Reading a designed minibinder against an NlpC/P60 domain, change by change

The surface this minibinder covers is built mostly of loops. At its centre is a tryptophan, flanked by a tyrosine, a lysine and a glycine. To one side, an arginine and a valine lead into a threonine and a serine at the start of a helix. To the other lies a lysine-rich stretch next to a strand that carries an asparagine. The target is an NlpC/P60 domain-containing protein from Bacteroidota, a family best known for enzymes that cut bacterial cell-wall peptides. Every structure and every binding effect described here is computed; none has been measured.

Target sequence: MAQTNRANYLAWLFFALLLSSCGTSKIQVKQKVKPPNTIAVEDLIDHAQSFLGTPYKWGGQSKKGIDCSGLIYSCFDAINLPVPRVTSELVKTGSKVAPRDLVPGDLVFFKTGKSRKKVNHVGLVIGQKDRGALFIHASTSKGVMISKLDEPYWHSTFITARRLIK
Starting binder sequence: QKLSQDEKDKYRDSVEADVKRLLKAGVSAKKIEALAKEIAKKFNPPGIPKAMIIEGYEFLVDQYEDQ

The two are predicted to dock like this:
Amino acid sequence: MAQTNRANYLAWLFFALLLSSCGTSKIQVKQKVKPPNTIAVEDLIDHAQSFLGTPYKWGGQSKKGIDCSGLIYSCFDAINLPVPRVTSELVKTGSKVAPRDLVPGDLVFFKTGKSRKKVNHVGLVIGQKDRGALFIHASTSKGVMISKLDEPYWHSTFITARRLIK
Amino acid sequence: QKLSQDEKDKYRDSVEADVKRLLKAGVSAKKIEALAKEIAKKFNPPGIPKAMIIEGYEFLVDQYEDQ
Repeated sequence: MAQTNRANYLAWLFFALLLSSCGTSKIQVKQKVKPPNTIAVEDLIDHAQSFLGTPYKWGGQSKKGIDCSGLIYSCFDAINLPVPRVTSELVKTGSKVAPRDLVPGDLVFFKTGKSRKKVNHVGLVIGQKDRGALFIHASTSKGVMISKLDEPYWHSTFITARRLIK
Repeated sequence: QKLSQDEKDKYRDSVEADVKRLLKAGVSAKKIEALAKEIAKKFNPPGIPKAMIIEGYEFLVDQYEDQ
């Protein structure tokens, strides 16, 4: 009972266009099994970006309000990779990463606020712009937003980075 | 043992109200943070990690101390 008429023609034409697209025809196929962490990183970042503008709320992990480690927890939960819920434990998770080696999916940690006694802020690297990493985080003043690591405030408060996805 | 999202939200709001009230009454940031440690040691609200309680009080004190 397969549809062998006009629908099959459209699939045929679509397939032929892929072949004429040279170079790129192999890239859109599901044959990219090798780096499953690349797919997980894309899903992680997509999930994080869906929270943009969400107001900050300590202890939160929903669109009603979310805190910095709650954003990370929610993102990693979405890809079935359990991580600690609190920043003080997250900062000890995964492998240490030098700032020059940051890639999307890495976590960046900061000491912010007046006391600055311990690491208390975390963000997710989503890419690069100019010469610094871009990271998404739940900012206390502006909610979930994207910031640049080379911005003076974030550069001066940066402590360490971690890689949880290999 | 899991709290609903609504119960978690009410708990968070009450902690925030407590911190604001204590600061307005002149209680020191250090004393408020000690209260959080005592609460976390003695009581463990279901579904909320002890470290999150402590971090919450530390955050809220830092947020509201100069208001």

The binder is 67 residues long and has three helices, of which helices 1 and 3 do most of the contacting. In the starting model, binder Arg12, Val15, Phe59 and Leu60 pack on target Trp58, while Met52 packs on target Gly59, Arg85 and Val86. Acidic binder residues pair with target lysines: Asp13 with Lys57, Glu33 with Lys117, Glu58 with Lys118 and Asp66 with Lys114. Glu55 hydrogen-bonds to target Ser88. This is the first parent sequence. Each variant below is compared with the parent sequence current at that point.

The Arg12Thr + Met52Arg variant binds the target worse, probably. In the parent sequence, Arg12 on helix 1 packs on target Lys57, Trp58 and Gly59 and hydrogen-bonds to the backbone of the last two, while Met52 on helix 3 packs beside Arg85. The variant has no reliably modelled interface, so its new contacts cannot be read. One likely problem is that Arg52 brings a positive charge close to the target's own Arg85. The parent sequence stays.

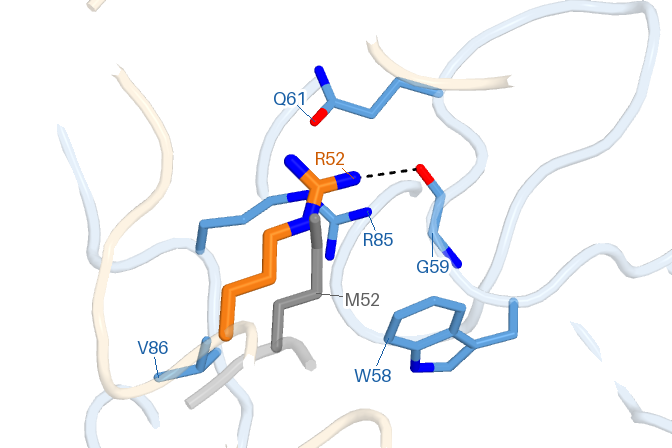
Met52Arg on the binder, old side chain gray and new one orange, with target Trp58, Gly59, Gln61, Arg85 and Val86 in blue. The close-ups each come from a single predicted structure, whose polar contacts are dashed; the discussion ignores those that don't recur across predictions.

Binding with Glu33Gln + Phe59Glu is predicted to worsen. Glu33, on helix 2, gives up the charge that pairs with target Lys117. Phe59, on helix 3, packs on target Tyr56, Trp58 and Thr140, and glutamate replaces that greasy ring with a negative charge. The model offers no dependable placement for either new side chain. A charge amid those aromatic neighbours is a plausible cost, but the two changes cannot be separated. The parent sequence is kept.

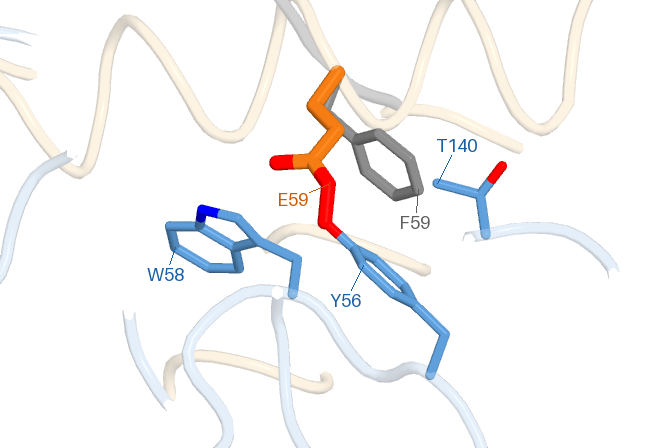
Phe59Glu on the binder, beside target Tyr56, Trp58 and Thr140.

What the Arg12Ser + Gln63Lys variant does to binding, relative to the parent sequence, is improve it, by a large predicted margin. Ser12 keeps a hydrogen bond to the backbone of target Trp58 and still packs on that residue. Around it, Gln5 now hydrogen-bonds to the backbone of Gly59, Asp6 pairs with Lys64, and Asp9 packs on Lys57. Ala51 loses its packing on Val86. Residue 63, on helix 3, has no firm contact before or after. A small, neutral side chain may simply sit more easily than arginine beside target Lys57. This variant becomes the parent sequence.

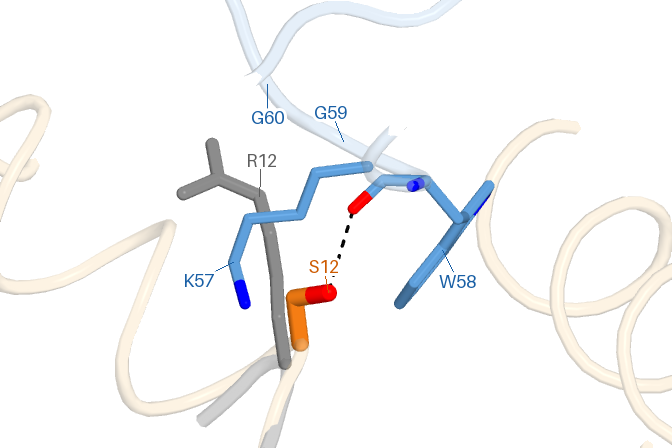
Arg12Ser on the binder, beside target Lys57, Trp58, Gly59 and Gly60.

Taken on its own, the Ser12Gln + Glu38Lys variant may well bind the target less tightly than the parent sequence. Gln12 packs on target Trp58 and Gly59 and hydrogen-bonds to the backbone of Gly59, so it makes good contacts of its own. The nearby contacts of Gln5, Asp6 and Asp9 all disappear, however, and the only gain elsewhere is Asp62 packing on Gly113. Residue 38, on helix 2, has no steady contact in either form. The bulkier glutamine may be displacing its neighbours. The change is not carried forward.

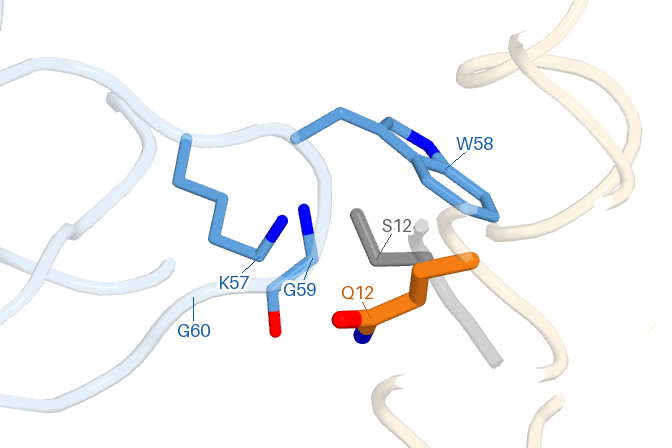
Ser12Gln on the binder, beside target Lys57, Trp58, Gly59 and Gly60.

The Asp6Asn + Gly56Ala variant binds the target far worse, probably. Asp6, near the start of helix 1, pairs with target Lys64, and neutral asparagine cannot keep that charge pair. Gly56, on helix 3, only grazes Trp58, and alanine adds a single methyl group there. No trustworthy interface is modelled for the variant. Losing one charge pair seems too little to account for so large a drop, and the contacts do not explain the rest. The parent sequence is unchanged.

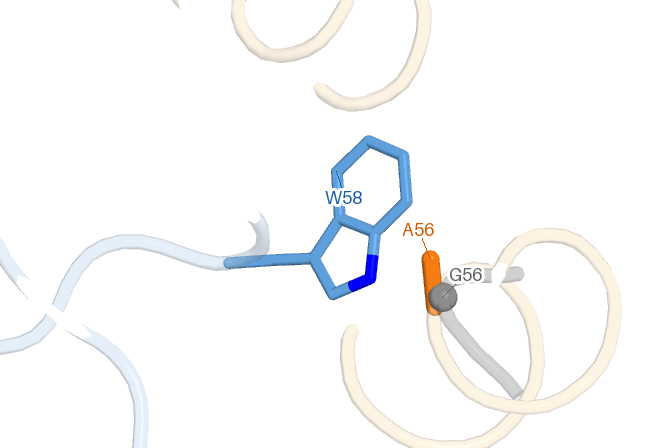
Gly56Ala on the binder, beside target Trp58.

Binding with Phe59Leu + Asp66Gln is predicted to worsen. Leu59 leaves target Tyr56, Trp58 and Thr140 and packs on Asn120 instead. Gln66, in the loop after helix 3, no longer pairs with Lys114. Glu55 gains a hydrogen bond to Thr87, which does not make up the difference. Leucine is smaller than phenylalanine and has no ring, which may be why it loses the aromatic neighbours, though the lost charge pair could matter as much. The parent sequence stands.

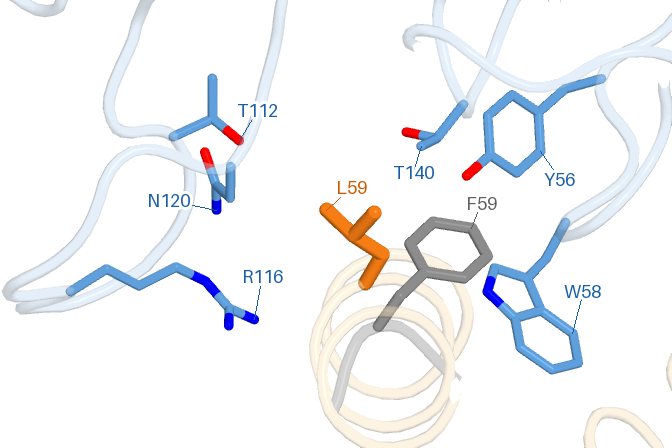
Phe59Leu on the binder, beside target Tyr56, Trp58, Thr112, Arg116, Asn120 and Thr140.

What the Asp13Glu + Glu55Pro variant does to binding, relative to the parent sequence, is reduce it, and the predicted loss is large. Asp13, on helix 1, pairs with target Lys57, and glutamate at least keeps the negative charge. Glu55 lies within helix 3 and hydrogen-bonds to Ser88, which proline's side chain cannot do. The interface is not modelled with any certainty. Proline also tends to disrupt a helix, so it is the likelier source of trouble, though this pairing does not prove it. The variant is dropped.

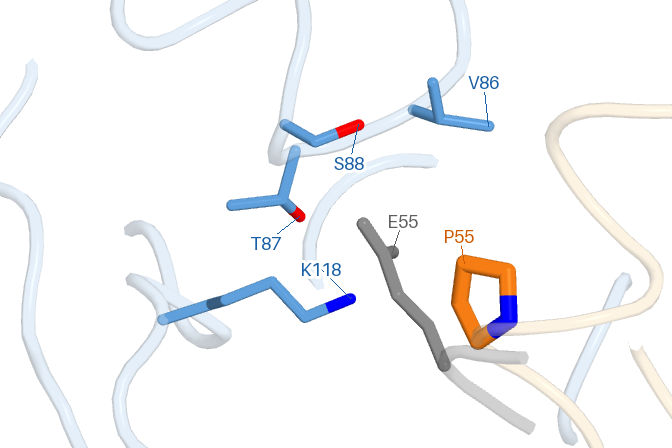
Glu55Pro on the binder, beside target Val86, Thr87, Ser88 and Lys118.

Taken on its own, the Ser12Val + Leu60Trp variant may well bind the target less tightly than the parent sequence. Val12 still packs on target Trp58 but loses the hydrogen bond to its backbone. Trp60, on helix 3, packs on Trp58 where leucine only brushed it. The contacts of Gln5, Asp6 and Asp9 vanish again. Valine has no polar group to replace serine's, which may contribute, and the extra aromatic packing does not rescue the prediction. The parent sequence carries on.

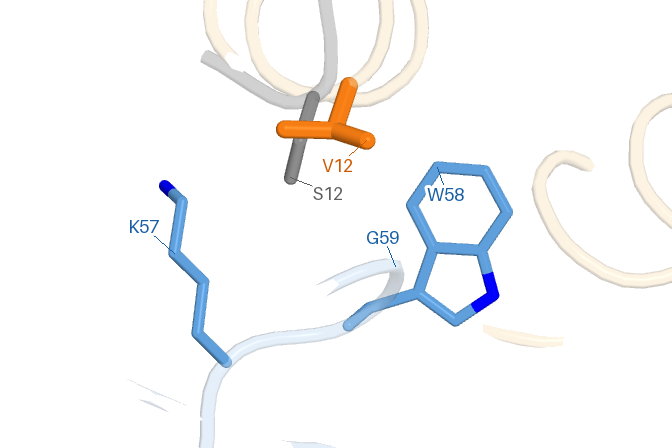
Ser12Val on the binder, beside target Lys57, Trp58 and Gly59.

The Asp9Lys + Leu60Arg variant binds the target far worse, probably. Asp9, on helix 1, packs on target Lys57, and lysine puts a like charge there. Leu60 touches Trp58 lightly, and arginine makes that spot charged as well. The model gives no firm placement for the pair. Repulsion between Lys9 and the target's Lys57 is a reasonable inference, with the share due to Leu60Arg unknown. Neither change is kept.

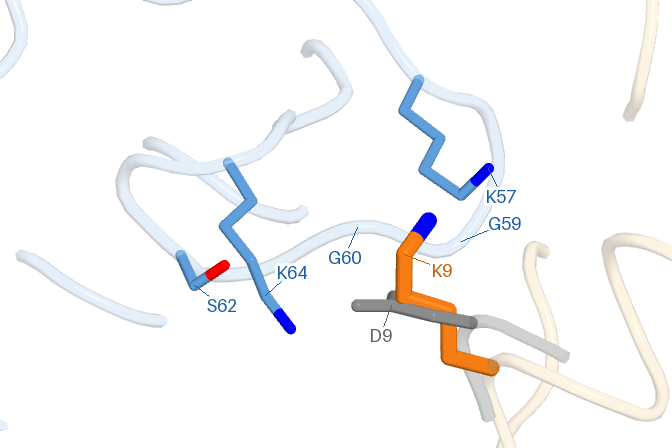
Asp9Lys on the binder, with the variant laid onto the earlier design's pose, beside target Lys57, Gly59, Gly60, Ser62 and Lys64.

Binding with Glu58Asp + Phe59Gln is predicted to improve. Gln59 gives up the packing of phenylalanine but hydrogen-bonds to target Tyr56 and to the backbone of Asn120. Asp58, also on helix 3, releases Lys118 and barely reaches Asn120, while Glu33 takes up the pairing with Lys118. Glu55 now packs on Val86 and hydrogen-bonds to the backbone of Thr87. Gln5 and Asp6 lose their contacts. A neutral, polar side chain at 59 probably suits these hydrogen-bonding neighbours, though Glu58Asp may share the credit. This variant is the new parent sequence.

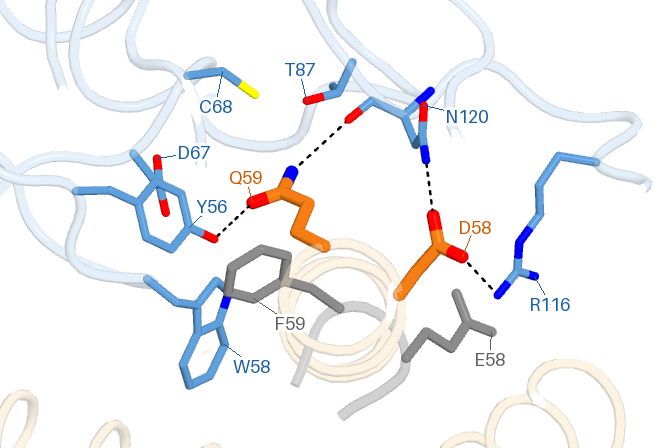
Phe59Gln and Glu58Asp on the binder, beside target Tyr56, Trp58, Asp67, Cys68, Thr87, Arg116 and Asn120.

What the Ala29Pro + Lys63Glu variant does to binding, relative to the parent sequence, is reduce it, again by a large predicted margin. Glu63 still packs on target Thr140 and even adds a hydrogen bond to it. Residue 29, on helix 2, touches nothing in either form. The losses lie elsewhere: Glu33 lets go of Lys118, and Asp62 loses its hydrogen bonds to Thr112 and to the backbone of Gly113. Proline may disturb helix 2, which also carries Glu33, but the contacts cannot confirm that. The parent sequence remains.

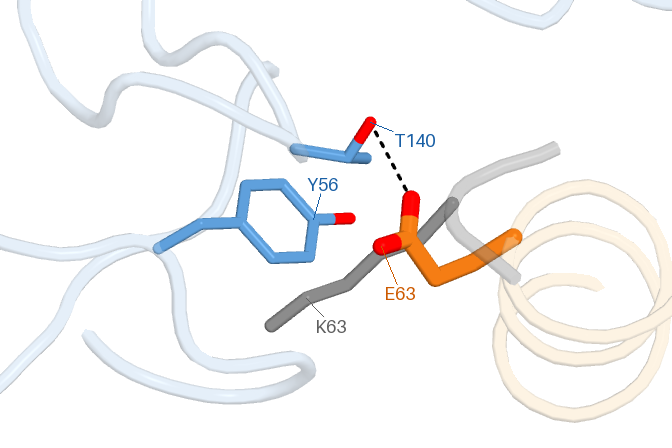
Lys63Glu on the binder, beside target Tyr56 and Thr140.

Taken on its own, the Met52Phe + Asp62Glu variant may well bind the target more tightly than the parent sequence. Met52 packs on target Gly59, Arg85 and Val86, and its backbone hydrogen-bonds to Trp58. Phe52 loses that bond but packs on all four residues. Glu62, further along helix 3, keeps the hydrogen bond to Thr112 and the packing there, and drops the one to the backbone of Gly113. The aromatic ring's added packing on Trp58 is a likely benefit, though the two changes are not tested apart. Both are carried forward in the new parent sequence.

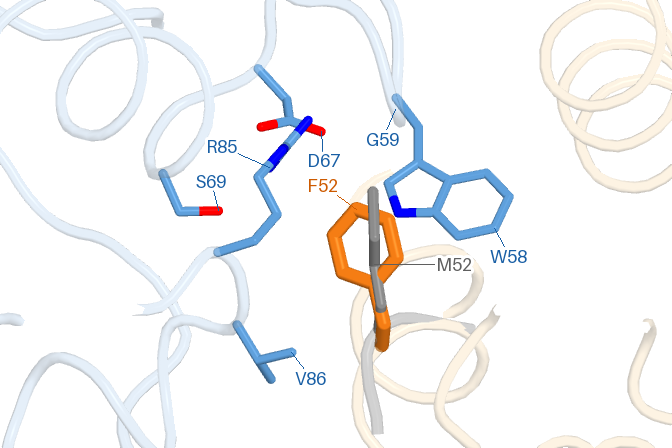
Met52Phe on the binder, beside target Trp58, Gly59, Asp67, Ser69, Arg85 and Val86.

The Glu16Gly + Ala29Leu variant binds the target far worse, probably. Glu16, on helix 1, lies close to target Lys57 without firm contact, and Ala29 has no steady contact at all. The variant's interface cannot be read with confidence. Glycine makes a helix more flexible, so a less stable helix 1 is one possible cause, but the parent contacts alone do not account for the size of the loss. The parent sequence holds its place.

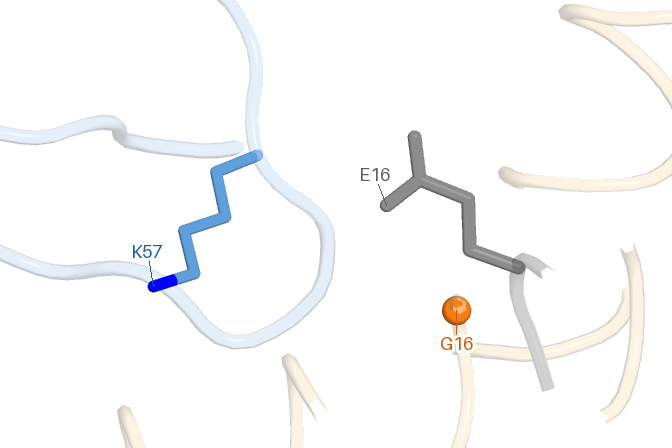
Glu16Gly on the binder, beside target Lys57.

Binding with Glu16Leu + Phe52Val is predicted to worsen greatly. Leu16 removes a negative charge near target Lys57. Val52 replaces the ring that packs on Trp58, Gly59, Arg85 and Val86. No settled interface is modelled. Valine is much smaller than phenylalanine and probably cannot cover the same surface, though Glu16Leu may add to the damage. The parent sequence is retained.

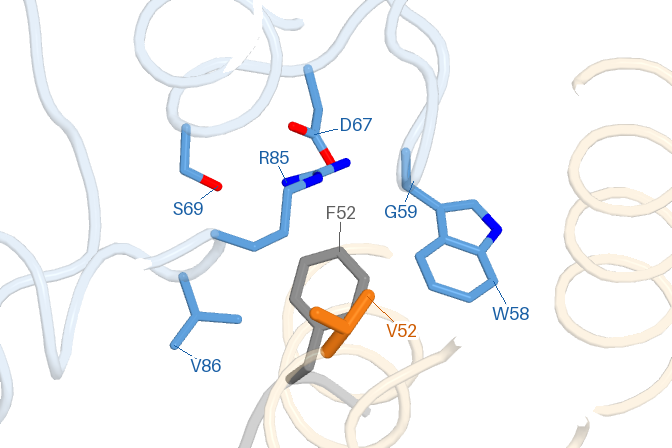
Phe52Val on the binder, beside target Trp58, Gly59, Asp67, Ser69, Arg85 and Val86.

What the Tyr11Ala + Ile54Phe variant does to binding, relative to the parent sequence, is reduce it, with a large predicted loss. Tyr11, on helix 1, packs on target Trp58, and alanine removes the whole ring. Ile54, on helix 3, is only marginally in touch with Lys118, and phenylalanine is bulkier there. Where the new side chains end up is unclear. The lost aromatic surface against Trp58 is a sensible suspect, but not an isolated one. The variant goes no further.

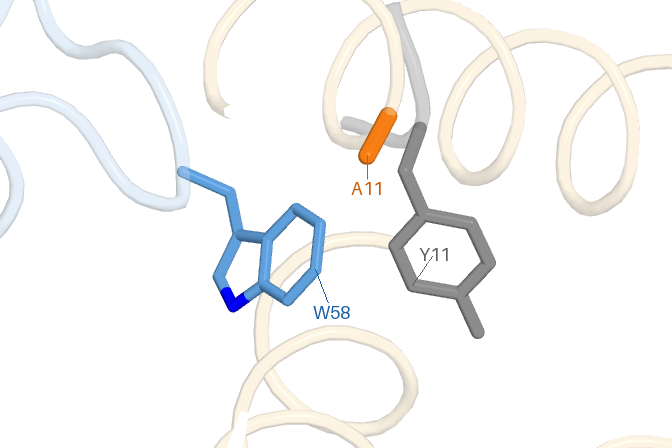
Tyr11Ala on the binder, beside target Trp58.

Taken on its own, the Ala29Met + Glu62Arg variant may well bind the target far less tightly than the parent sequence. On contacts alone this is surprising. Met29 gains packing on target Lys114. Arg62 keeps its hydrogen bond to Thr112, packs on Thr112, Gly113 and Asn120, and hydrogen-bonds to the backbone of Asn120. What changes for the worse may be charge: arginine replaces an acid in a region that holds target Lys114 and Lys118. The parent sequence stays in place.

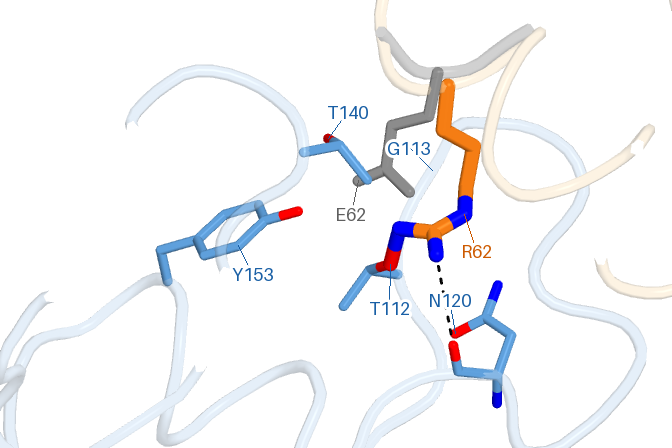
Glu62Arg on the binder, beside target Thr112, Gly113, Asn120, Thr140 and Tyr153.

The Tyr11Thr + Glu55Asn variant binds the target far worse, probably. Threonine removes the ring that packs on target Trp58. Glu55 packs on Val86 and Thr87, and hydrogen-bonds to Thr87 and to the backbone of Thr87 and Ser88; asparagine is shorter and uncharged. The variant's own contacts are too uncertain to read. Both changes reduce side chains that are well used in the parent sequence, which probably matters, but their shares are unknown. Neither is adopted.

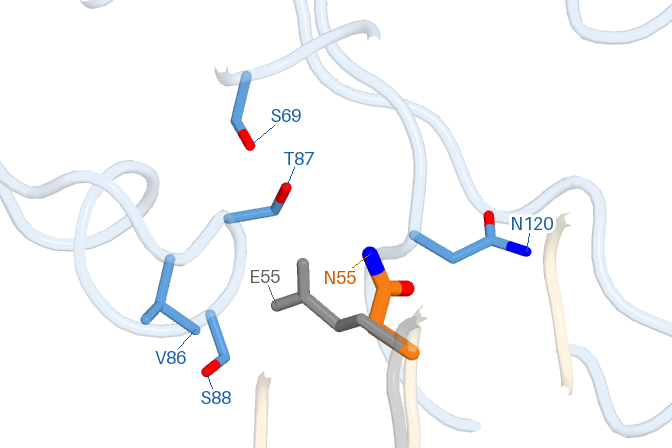
Glu55Asn on the binder, with the variant laid onto the earlier design's pose, beside target Ser69, Val86, Thr87, Ser88 and Asn120.

Binding with Phe52Tyr + Glu62Ser is predicted to worsen greatly. Tyr52 keeps all of phenylalanine's packing and adds hydrogen bonds to target Asp67 and Arg85 and to the backbone of Gly59. Ser62 only skims Thr112, Gly113 and Thr140. Glu55 loses its hydrogen bond to the backbone of Ser88, and Lys37 comes near Lys118, like charge facing like, while Asp58 gains packing on Asn120. The short, neutral Ser62 may be the weak point, though a hidden cost of Tyr52 cannot be excluded. The parent sequence is kept.

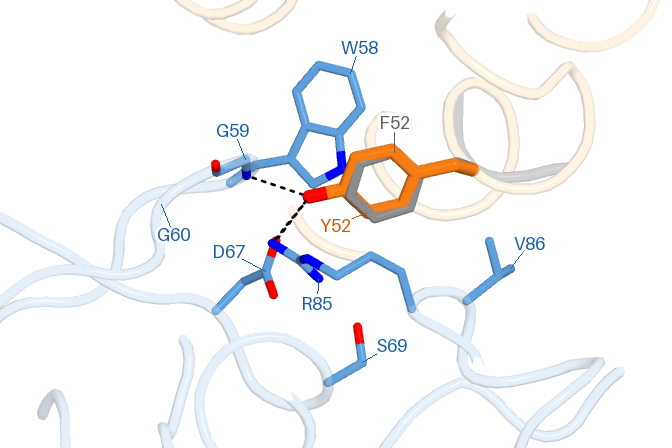
Phe52Tyr on the binder, beside target Trp58, Gly59, Gly60, Asp67, Ser69, Arg85 and Val86.

What the Glu62Asp + Lys63Met variant does to binding, relative to the parent sequence, is reduce it, according to the prediction. Asp62 is left with only faint contact to target Thr112, Lys114, Ser115 and Asn120. Met63 packs on Tyr56 and Thr140, just as lysine does. Further off, Tyr11 loses its packing on Trp58, and Glu55 loses its packing on Thr87 and its hydrogen bond to that side chain. Aspartate's shorter reach may play a part, but an earlier parent sequence holds Thr112 with Asp62, so length alone is not a full explanation. The change is not carried forward.

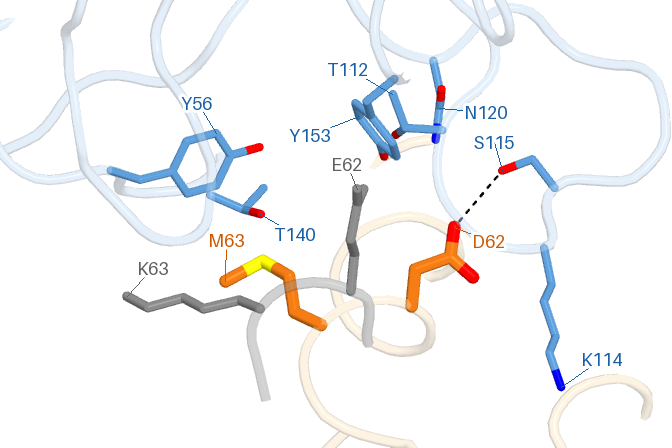
Glu62Asp and Lys63Met on the binder, beside target Tyr56, Thr112, Lys114, Ser115, Asn120, Thr140 and Tyr153.

The best design overall is therefore the Met52Phe + Asp62Glu variant, which also carries Arg12Ser, Gln63Lys, Glu58Asp and Phe59Gln. It is predicted to bind far better than the starting design.

Final binder sequence: QKLSQDEKDKYSDSVEADVKRLLKAGVSAKKIEALAKEIAKKFNPPGIPKAFIIEGYDQLVEKYEDQ

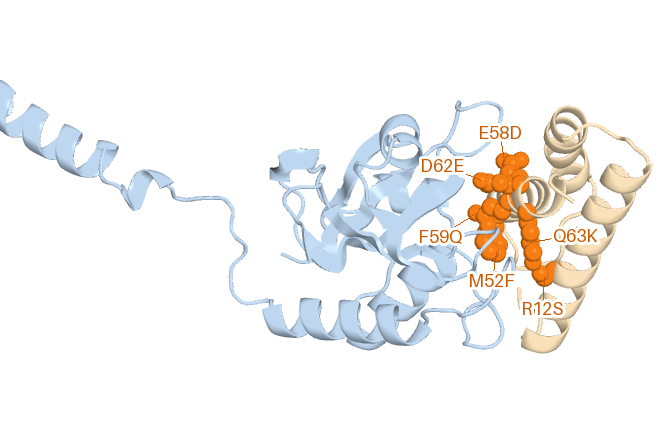
The whole final complex, target pale blue and binder pale orange, with the side chains that differ from the start shown as orange spheres.

What this target wants, as far as the predictions go, is a binder that surrounds Trp58 and respects the charges around it. On helix 1, they favor keeping the ring of Tyr11, since both variants that remove it do far worse, each with a second change alongside. Position 12 favors small, polar serine over glutamine or valine. Acids suit positions 9 and 13, near target Lys57. On helix 3, position 52 favors a large, uncharged side chain, with phenylalanine the best found; arginine and valine both accompany losses, and tyrosine remains unresolved. Glu55 appears worth keeping for Val86, Thr87 and Ser88. Position 59 favors neutral, hydrogen-bonding glutamine over phenylalanine, leucine or glutamate. Glutamate is the best choice found at 62, by Thr112 and near the lysines, where arginine and serine come with large losses. The predictions advise against adding positive charge beside Lys57 or Arg85, and against proline within helix 3. Position 29 deserves caution too: proline, leucine and methionine there all accompany large losses, though never alone and without a contact that explains them. Because most changes are tested in pairs, these preferences are best taken as leads, and testing the changes singly would sharpen them.